# Shaping a nanobody against a cyanobacterial acetyltransferase

The starting design is a 124-residue nanobody, modelled against the [ribosomal protein bS18]-alanine N-acetyltransferase of Cyanophyceae. Every structure and every change in binding described here comes from a computational model, and nothing has been measured.

Target sequence: MILRRLTVEDLAAVLALDHLALKGWWSPGQYQEELQKSHTLFVGGEQGATLVSMGAAWLILDETHIVLLAVHPQYRGKGWGRLTLNYLLQTAPPTMRHTTLEVRSQNAIALNLYQSLGFQILGRRPHYYQKPEDDALILWRHQEPTLGGD

Starting nanobody: DVQLVESGGGLVQPGGSLRLSCAYSGSIDGIIIMDWYRQAPGKERELVAGIARGIVSYADSTNYADSVKGRFTISRDSAKNTVYLQMNSLKPEDTAVYYCNALRLRAGRLNDYWGQGTQVTVSS

Structure prediction before any mutation:
């Protein structure tokens, strides 16, 4: 199991995982742009030669905005989501004070994981998701900046 | 702050099509959701369609009111900072003022921003 930063050289693997896990969330051009942006943190998990998970966050001042977290369908339930999320949080610049993401209110497994990591519900968008109908929960995590060698 | 400018409304015959545009500008970092709402005379404002900035834990990126599913499509062109609502097979009950909305998250605060609205009238 290897967790690492992704670069534009990983575009083909990112597109393959996007197709399987997210059914084309972003265009190929947008993935290429995001893999090159200095303000985008893009990470992935590998098992053997296969990219099995990926995550991306936008870095806005002292805030980490997680915008993508995906696990290959055949590798779900094996902890890759948690490992990838943890790697994203650990890899974010040490000056980050906050992290945010959005999740379905009925995704209890993901919500329990996020709350165990210190995320709290900041807000709710009623009836936002469809198939099935569900609320979007907006989660917020506060952390003290990591100072030197910590 | 976020500024939203809608365009593309007008008068159209039943069965016709319109494309609404919502250009967003200003402090657009941290926008997490963009929505189209509509309000007909004497009715409550209702969500028509929405599009999220991200996808975490297999959530859908778009949503639609049941009354518009299969007829309306929301899309986003991030390079142009514009959200579109393609409206096909228009019906008289689609007559309303259509509003663009943005939900922005920064510094632990959620703020809604609204455009001024654009009128859509479906009449023969």
């Amino acid at each position: 199991m290897i967790l690492r930063r992704l670069t534009v050289e990983d575009l083909a693997a990112v597109l393959a995982l996007d197709h399987l896990a997210l059914k084309g969330w972003w265009s190929p051009g947008q993935y290429q742009e995001e893999l090159q942006k200095s303000h985008t943190l893009f990470v992935g998990g590998e098992q053997g030669a296969t990219l099995v998970s990926m995550g991306a966050a936008w870095l806005i001042l002292d805030e980490t905005h997680i915008v993508l977290l995906a696990v290959h369908p055949q590798y779900r339930g094996k902890g890759w989501g948690r490992l990838t999320l943890n790697y994203l949080l650990q890899t974010a610049p040490p000056t980050m004070r906050h992290t945010t993401l959005e999740v379905r209110s009925q995704n209890a497994i993901a919500l329990n994981l996020y709350q165990s990591l210190g995320f709290q519900i900041l807000g709710r968008r009623p009836h936002y998701y469809q198939k099935p109908e569900d609320d979007a929960l907006i989660l917020w995590r506060h952390q003290e900046p990591t100072l030197g060698g910590d | 702050d976020v500024q939203l400018v809608e365009s593309g409304g007008g008068l159209v015959q039943p069965g016709g099509s319109l494309r609404l545009s919502c250009a967003y500008s200003g402090s657009i970092d941290g926008i997490i959701i963009m929505d189209w709402y509509r309000q007909a005379p004497g009715k409550e404002r209702e969500l028509v369609a929405g599009i999220a900035r991200g996808i975490v834990s297999y959530a859908d990126s778009t949503n639609y009111a049941d009354s518009v599913k299969g007829r309306f499509t929301i899309s986003r062109d991030s390079a142009k900072n514009t959200v579109y609502l393609q409206m096909n097979s228009l019906k008289p009950e689609d007559t309303a003022v259509y509003y663009c909305n943005a939900l922005r998250l920064r510094a632990g605060r959620l703020n809604d921003y609204w455009g001024q609205g654009t009128q859509v009238t479906v009449s023969s």

Residues are numbered sequentially along each chain, not by an antibody scheme. The binder's CDR2 lies along the target strand carrying Val67 and Leu69, pairing backbone to backbone. CDR1 reaches the target's Ile60, Arg125 and Tyr128, while CDR3 covers its Leu122, Ile138 and Trp140 and forms salt bridges with its Glu63 and Arg125.

Each round makes substitutions in the template, meaning the best design so far.

## Round 1: I55A

The binder's Ile55, in CDR2, rests against the target's Leu22 and Trp25 and forms backbone hydrogen bonds with its Val67 and Leu69. Is the binder predicted to bind better with I55A?

Yes, better, and I55A enters the template. Alanine keeps all these contacts, so they do not explain the gain. Perhaps a small side chain fits more easily where two backbones meet.

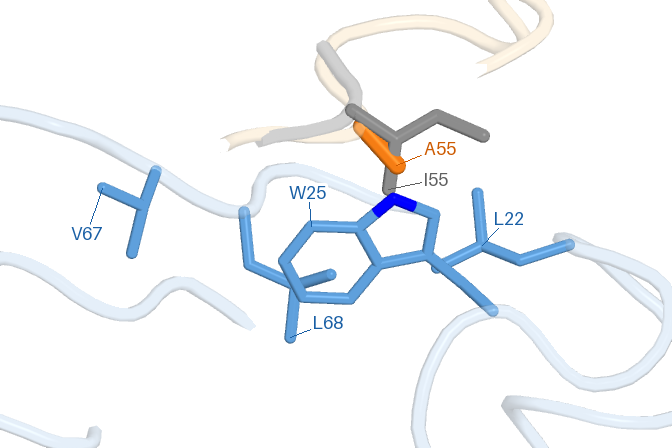
I55A beside the target's Leu22, Trp25, Val67 and Leu68, with the old side chain gray, the new one orange and target residues blue. The close-ups each come from a single predicted structure, whose polar contacts are dashed; the discussion ignores those that don't recur across predictions.

## Round 2: S57L

Ser57, also in CDR2, pairs its backbone with the target's Leu69 and hydrogen-bonds to its Tyr114. Does S57L strengthen or weaken the modelled complex?

It does neither, so the template stays. Leucine keeps the pairing and packs against Leu69, but the Tyr114 bond goes, as does one from the binder's Ile51 backbone to the target's Tyr128. The gain and losses may roughly cancel.

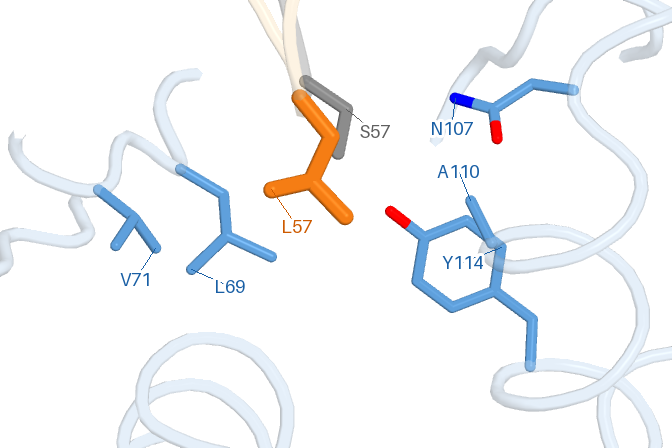
S57L with the target's Leu69, Val71, Asn107, Ala110 and Tyr114.

## Round 3: G54L

Gly54 in CDR2 only grazes the target's Trp25 and Val67. Suppose a colleague expects G54L to bind more poorly than the template: does the prediction agree?

No, predicted binding is stronger, and G54L is carried forward. Leucine contacts the target's Ile66, Val67, Leu68 and Glu102, apparently filling a largely hydrophobic space that glycine leaves empty.

The loop's other contacts change too. The binder's Ile51 and Ala52 give up their backbone bonds to the target's Tyr128, and Ile51 meets its Trp25. The binder's Ser57 now touches the target's Ala70 and hydrogen-bonds to the backbone of its Val71.

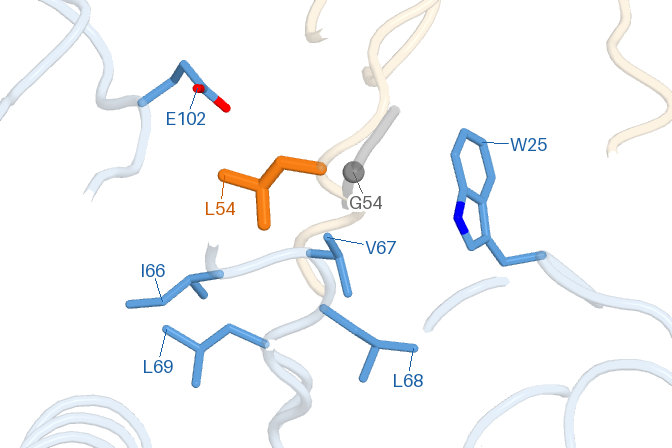
G54L among the target's Trp25, Ile66, Val67, Leu68, Leu69 and Glu102.

## Round 4: L54F and G108R

The binder's Leu54 sits against the target's Ile66, Val67, Leu68 and Glu102, while Gly108 in CDR3 skims its Leu122 and Trp140. Does predicted binding improve with L54F and G108R together?

No, it worsens, and neither is kept. Phenylalanine adds the target's Leu69 to leucine's contacts and arginine settles on Leu122 and Trp140, but the binder's Arg53 leaves the target's Trp58. The ring may be too bulky, although a paired change cannot show which substitution is responsible.

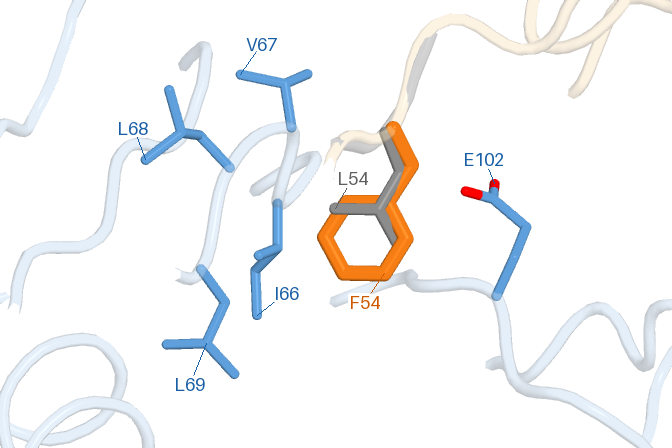
L54F with the target's Ile66, Val67, Leu68, Leu69 and Glu102.

## Round 5: L54R

Leu54's neighbours on the target are three hydrophobic residues and the acidic Glu102. Does L54R strengthen or weaken the predicted complex?

It weakens it greatly, and leucine stays. Arginine forms a salt bridge with Glu102 and hydrogen bonds to the target's His65 and Thr100. However, it loses the packing against Ile66 and Leu68, and the binder's Arg53 loses its hold on His65. The new polar bonds probably cannot repay the cost of burying a charge and disturbing a neighbour.

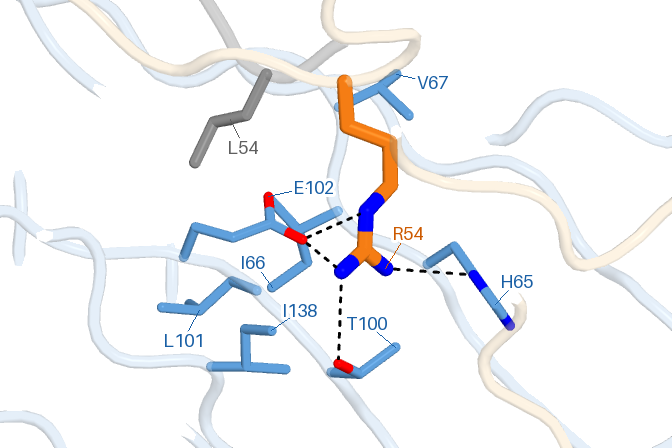
L54R with the target's His65, Ile66, Val67, Thr100, Leu101, Glu102 and Ile138.

## Round 6: R106Q

Arg106 in CDR3 lies against the target's Ile60 and forms a salt bridge with its Glu63. Is it true that R106Q is predicted to bind more poorly than the template?

Yes, it is, so the template is unchanged. Glutamine makes only glancing contact with the target's Leu61 and Glu63. Being shorter and neutral, it seems to supply neither the reach nor the charge this site favors.

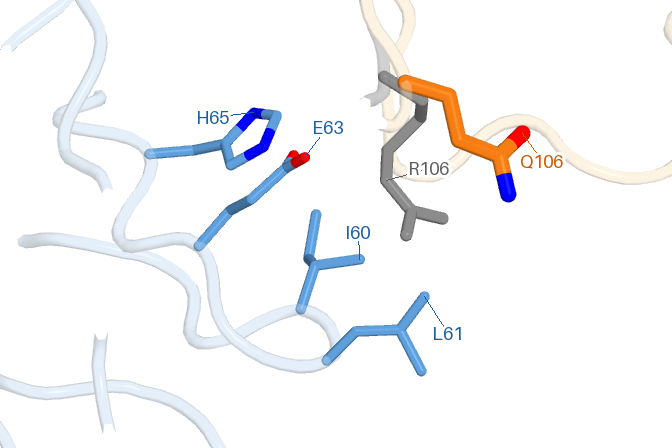
R106Q near the target's Ile60, Leu61, Glu63 and His65.

## Round 7: Y58P and R106Y

Tyr58 in CDR2 just brushes the target's Arg104, while the binder's Arg106 holds the target's Ile60 and Glu63. Is binding predicted to be better with Y58P and R106Y?

No, far worse, and both are discarded. The binder shifts its pose, leaving Pro58 without a steady contact and Tyr106 against the target's Tyr128. The binder's Ser57 also loses its backbone pairing with the target's Leu69. Proline may distort CDR2, and tyrosine cannot keep the salt bridge, so either could contribute.

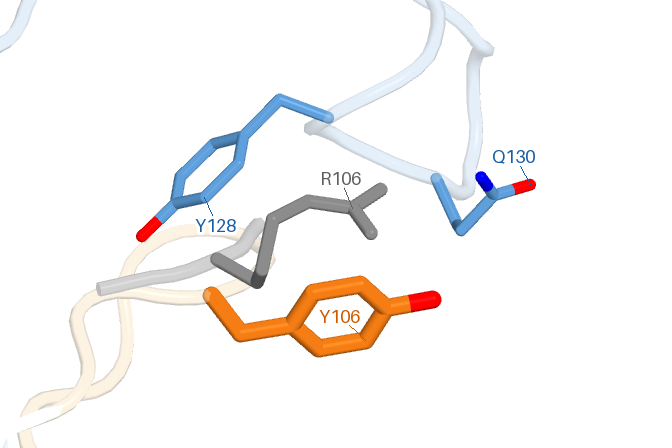
R106Y with the target's Tyr128 and Gln130, the old binder laid onto the new pose.

## Round 8: D29L

Asp29 in CDR1 rests against the target's hydrophobic Ile60. Does D29L strengthen or weaken the modelled complex?

It weakens it severely, and aspartate stays. The variant has no reliable pose, so contacts offer no explanation. Leucine looks like a natural partner for isoleucine, but aspartate may help to shape CDR1.

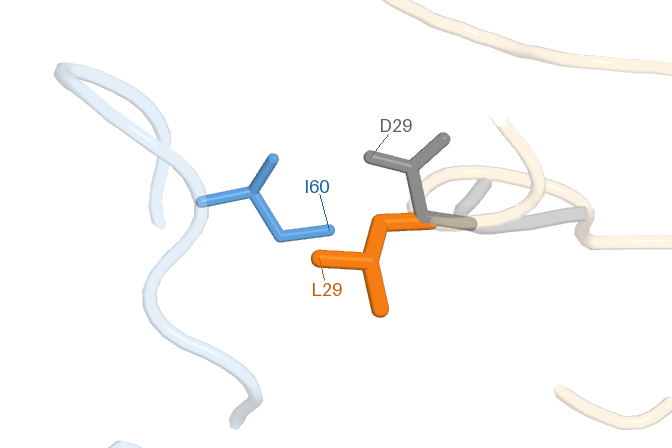
D29L beside the target's Ile60.

## Round 9: A52G and R53K

In CDR2, Ala52 touches the target's Tyr128, and Arg53 lies against its Trp58, His65 and Val67, hydrogen-bonding to His65. Would a colleague be right to expect poorer predicted binding from A52G with R53K?

Yes, the pair does worse and is dropped. Lysine keeps His65 and Val67 but misses Trp58, while glycine leaves Tyr128 and merely grazes the target's Trp25. Lost packing or a more flexible loop could be the cause, and the two substitutions cannot be separated.

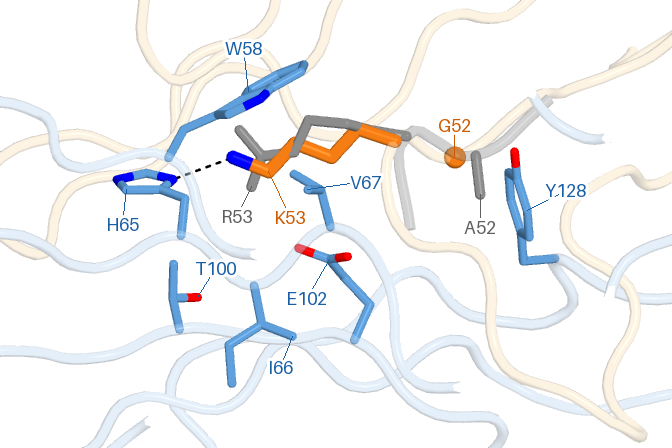
R53K and A52G with the target's Trp58, His65, Ile66, Val67, Thr100, Glu102 and Tyr128.

## Round 10: S57M

The binder's Ser57 now nestles against the target's Ala21 and Ala70, pairs with its Leu69, and hydrogen-bonds to its Val71 backbone and its Arg76. Is the binder predicted to bind better with S57M?

No, much worse, so serine remains. Methionine keeps the Leu69 pairing and touches Val71, but loses the other contacts. Leucine's neutral result here precedes G54L, which suggests that serine matters more once it bonds to Val71.

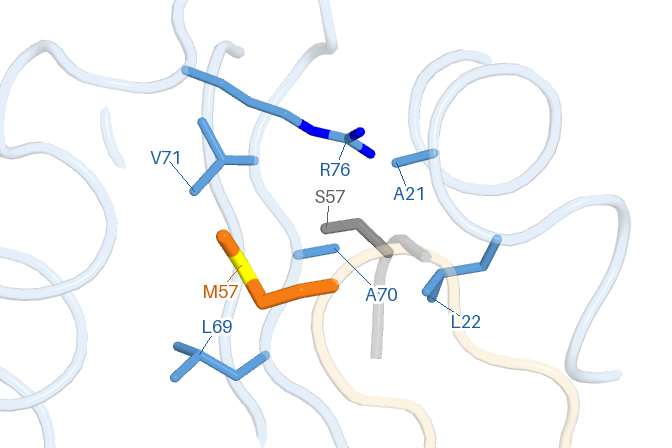
S57M with the target's Ala21, Leu22, Leu69, Ala70, Val71 and Arg76.

## Round 11: I33L and G108R

Ile33 in CDR1 contacts the target's Arg125 and Tyr128, and Gly108 in CDR3 hardly reaches its Leu122 and Trp140. Do I33L and G108R strengthen or weaken the predicted complex?

They strengthen it, and both join the template. Leu33 keeps only Tyr128, which the binder's Asp35 now also touches and hydrogen-bonds to. Arg108 lies across Leu122 and Trp140, a surface that plausibly suits its long side chain. Neither substitution is tested alone, so the gain belongs to the pair.

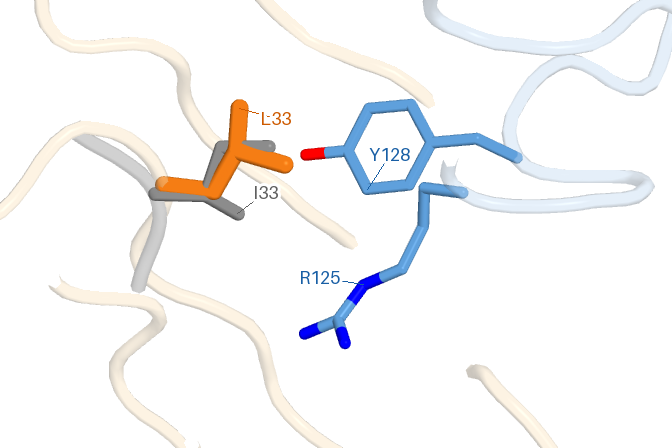
I33L with the target's Arg125 and Tyr128.

## Round 12: L54D

The binder's Leu54 still sits against the target's Ile66, Val67, Leu68 and Glu102. Is it true that L54D lowers predicted binding?

Yes, sharply, and it is rejected. No dependable pose emerges. A negative charge among hydrophobic residues, beside a glutamate, is probably costly.

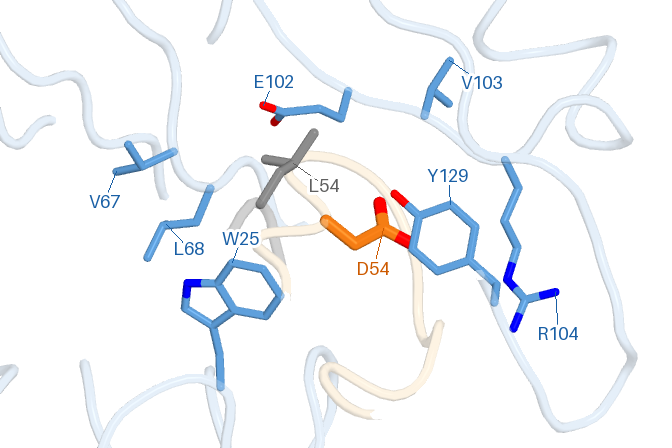
L54D with the target's Trp25, Val67, Leu68, Glu102, Val103, Arg104 and Tyr129.

## Round 13: L54Y and D112E

The binder's Leu54 occupies that same pocket, while Asp112 in CDR3 forms a salt bridge with the target's Arg125. Does predicted binding improve with L54Y and D112E?

No, it falls steeply, and the template stands. The model cannot place this variant with confidence. An oversized ring would fit the phenylalanine result, but the longer glutamate could also upset the salt bridge.

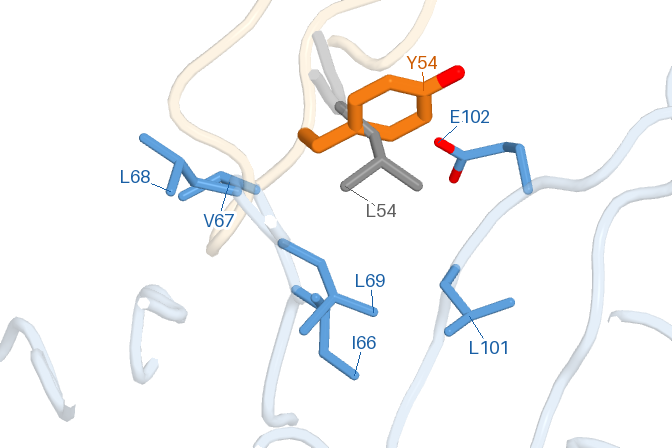
L54Y with the target's Ile66, Val67, Leu68, Leu69, Leu101 and Glu102, the variant laid onto the earlier design's pose.

## Round 14: S57L and R106Y

The binder's Ser57 touches the target's Ala21 and Ala70 and bonds to its Leu69 and Val71 backbone. The binder's Arg106 engages the target's Ile60 and Glu63. Do S57L and R106Y strengthen or weaken the modelled complex?

They weaken it greatly, and neither is kept. Leu57 packs against Ala70 and Val71 without the hydrogen bond to Val71, and Tyr106 lies on the target's Ile60 and Leu61 without a salt bridge. The binder's Tyr58 also loses the target's Ala110 and Tyr114. Trading polar bonds for packing may hurt at either site.

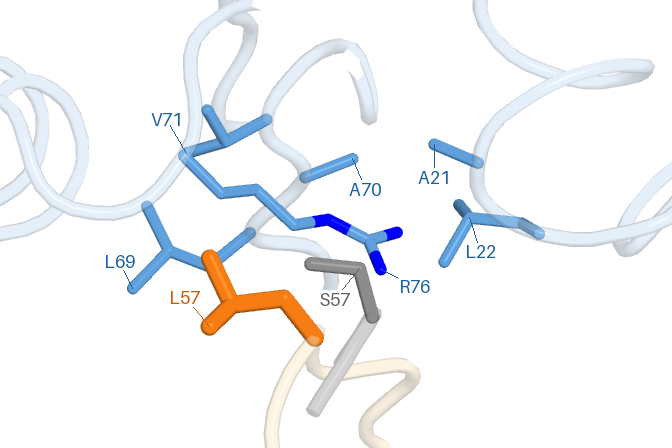
S57L with the target's Ala21, Leu22, Leu69, Ala70, Val71 and Arg76.

## Round 15: L105R

Leu105 in CDR3 sits against the target's Thr100, Leu122 and Trp140. If a colleague expects L105R to bind more poorly, does the prediction bear that out?

Yes, by a wide margin, so leucine stays. The variant finds no convincing pose. This mostly hydrophobic patch probably has no room for a long, charged side chain at this position.

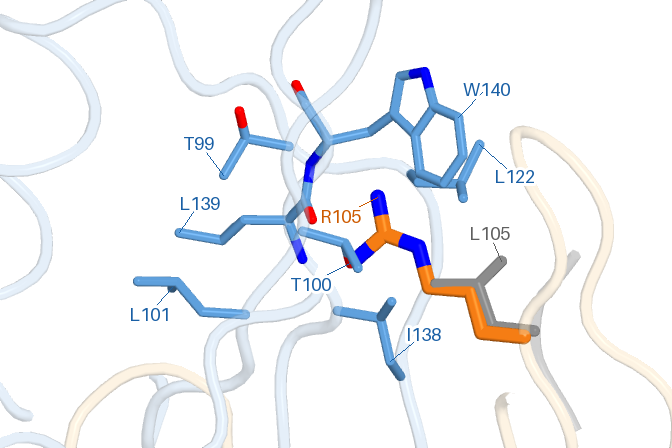
L105R with the target's Thr99, Thr100, Leu101, Leu122, Ile138, Leu139 and Trp140, the variant laid onto the earlier design's pose.

## Round 16: S57A

The binder's Ser57 lies by the target's Ala21 and Ala70, bonded to the backbone of its Leu69 and Val71. Is binding predicted to be better with S57A?

No, far worse, and serine is retained. Alanine keeps Ala21 and the Leu69 pairing but loses Ala70 and the Val71 bond, and the binder's Tyr58 again leaves the target's Ala110 and Tyr114. Since alanine is essentially serine without its hydroxyl, small size alone appears insufficient.

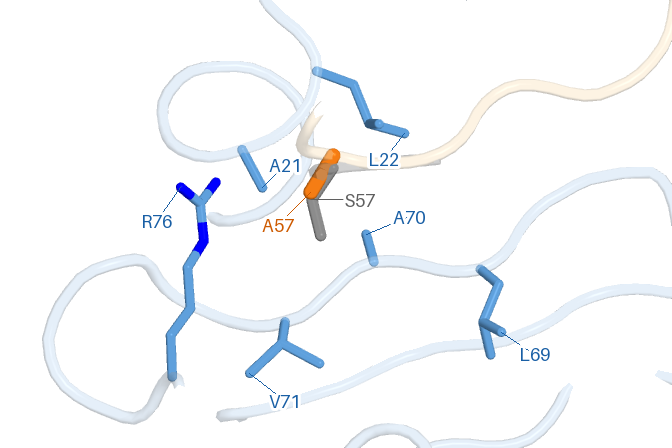
S57A with the target's Ala21, Leu22, Leu69, Ala70, Val71 and Arg76.

## The best design

The best design is the template from round 11, carrying I33L, G54L, I55A and G108R. It is predicted to bind far better than the start, and its interface is modelled with confidence.

Final nanobody: DVQLVESGGGLVQPGGSLRLSCAYSGSIDGIILMDWYRQAPGKERELVAGIARLAVSYADSTNYADSVKGRFTISRDSAKNTVYLQMNSLKPEDTAVYYCNALRLRARRLNDYWGQGTQVTVSS

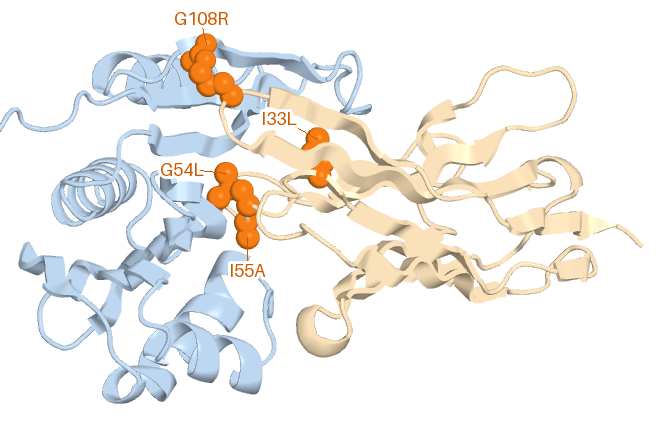
The final complex, with the target pale blue, the binder pale orange and the side chains that differ from the start as orange spheres.

## What this target wants from a binder

Along the target strand from Ile66 to Val71, the predictions favor a closely fitted CDR2. They prefer a medium-sized hydrophobic leucine at binder position 54 and a small alanine at 55. With Leu54 in place, they want serine at 57, probably for its hydrogen bond to the target's backbone.

In CDR3, they favor Leu105 on the target's Leu122 and Trp140 patch, and a long, positive Arg106 beside its Glu63. The binder's Asp35 and Asp112 hold the target's Arg125, though neither is tested alone. Leu33 and Arg108 are favored as a pair, and Asp29 is worth keeping although its role is unclear.

The predictions discourage either charge at binder position 54, arginine at 105 and losing the charge at 106. Aromatic rings at 54, proline at 58, glycine at 52 and lysine at 53 also fare badly, but appear only alongside other substitutions. New contacts are no guarantee of better predicted binding, so check what each substitution costs its neighbours.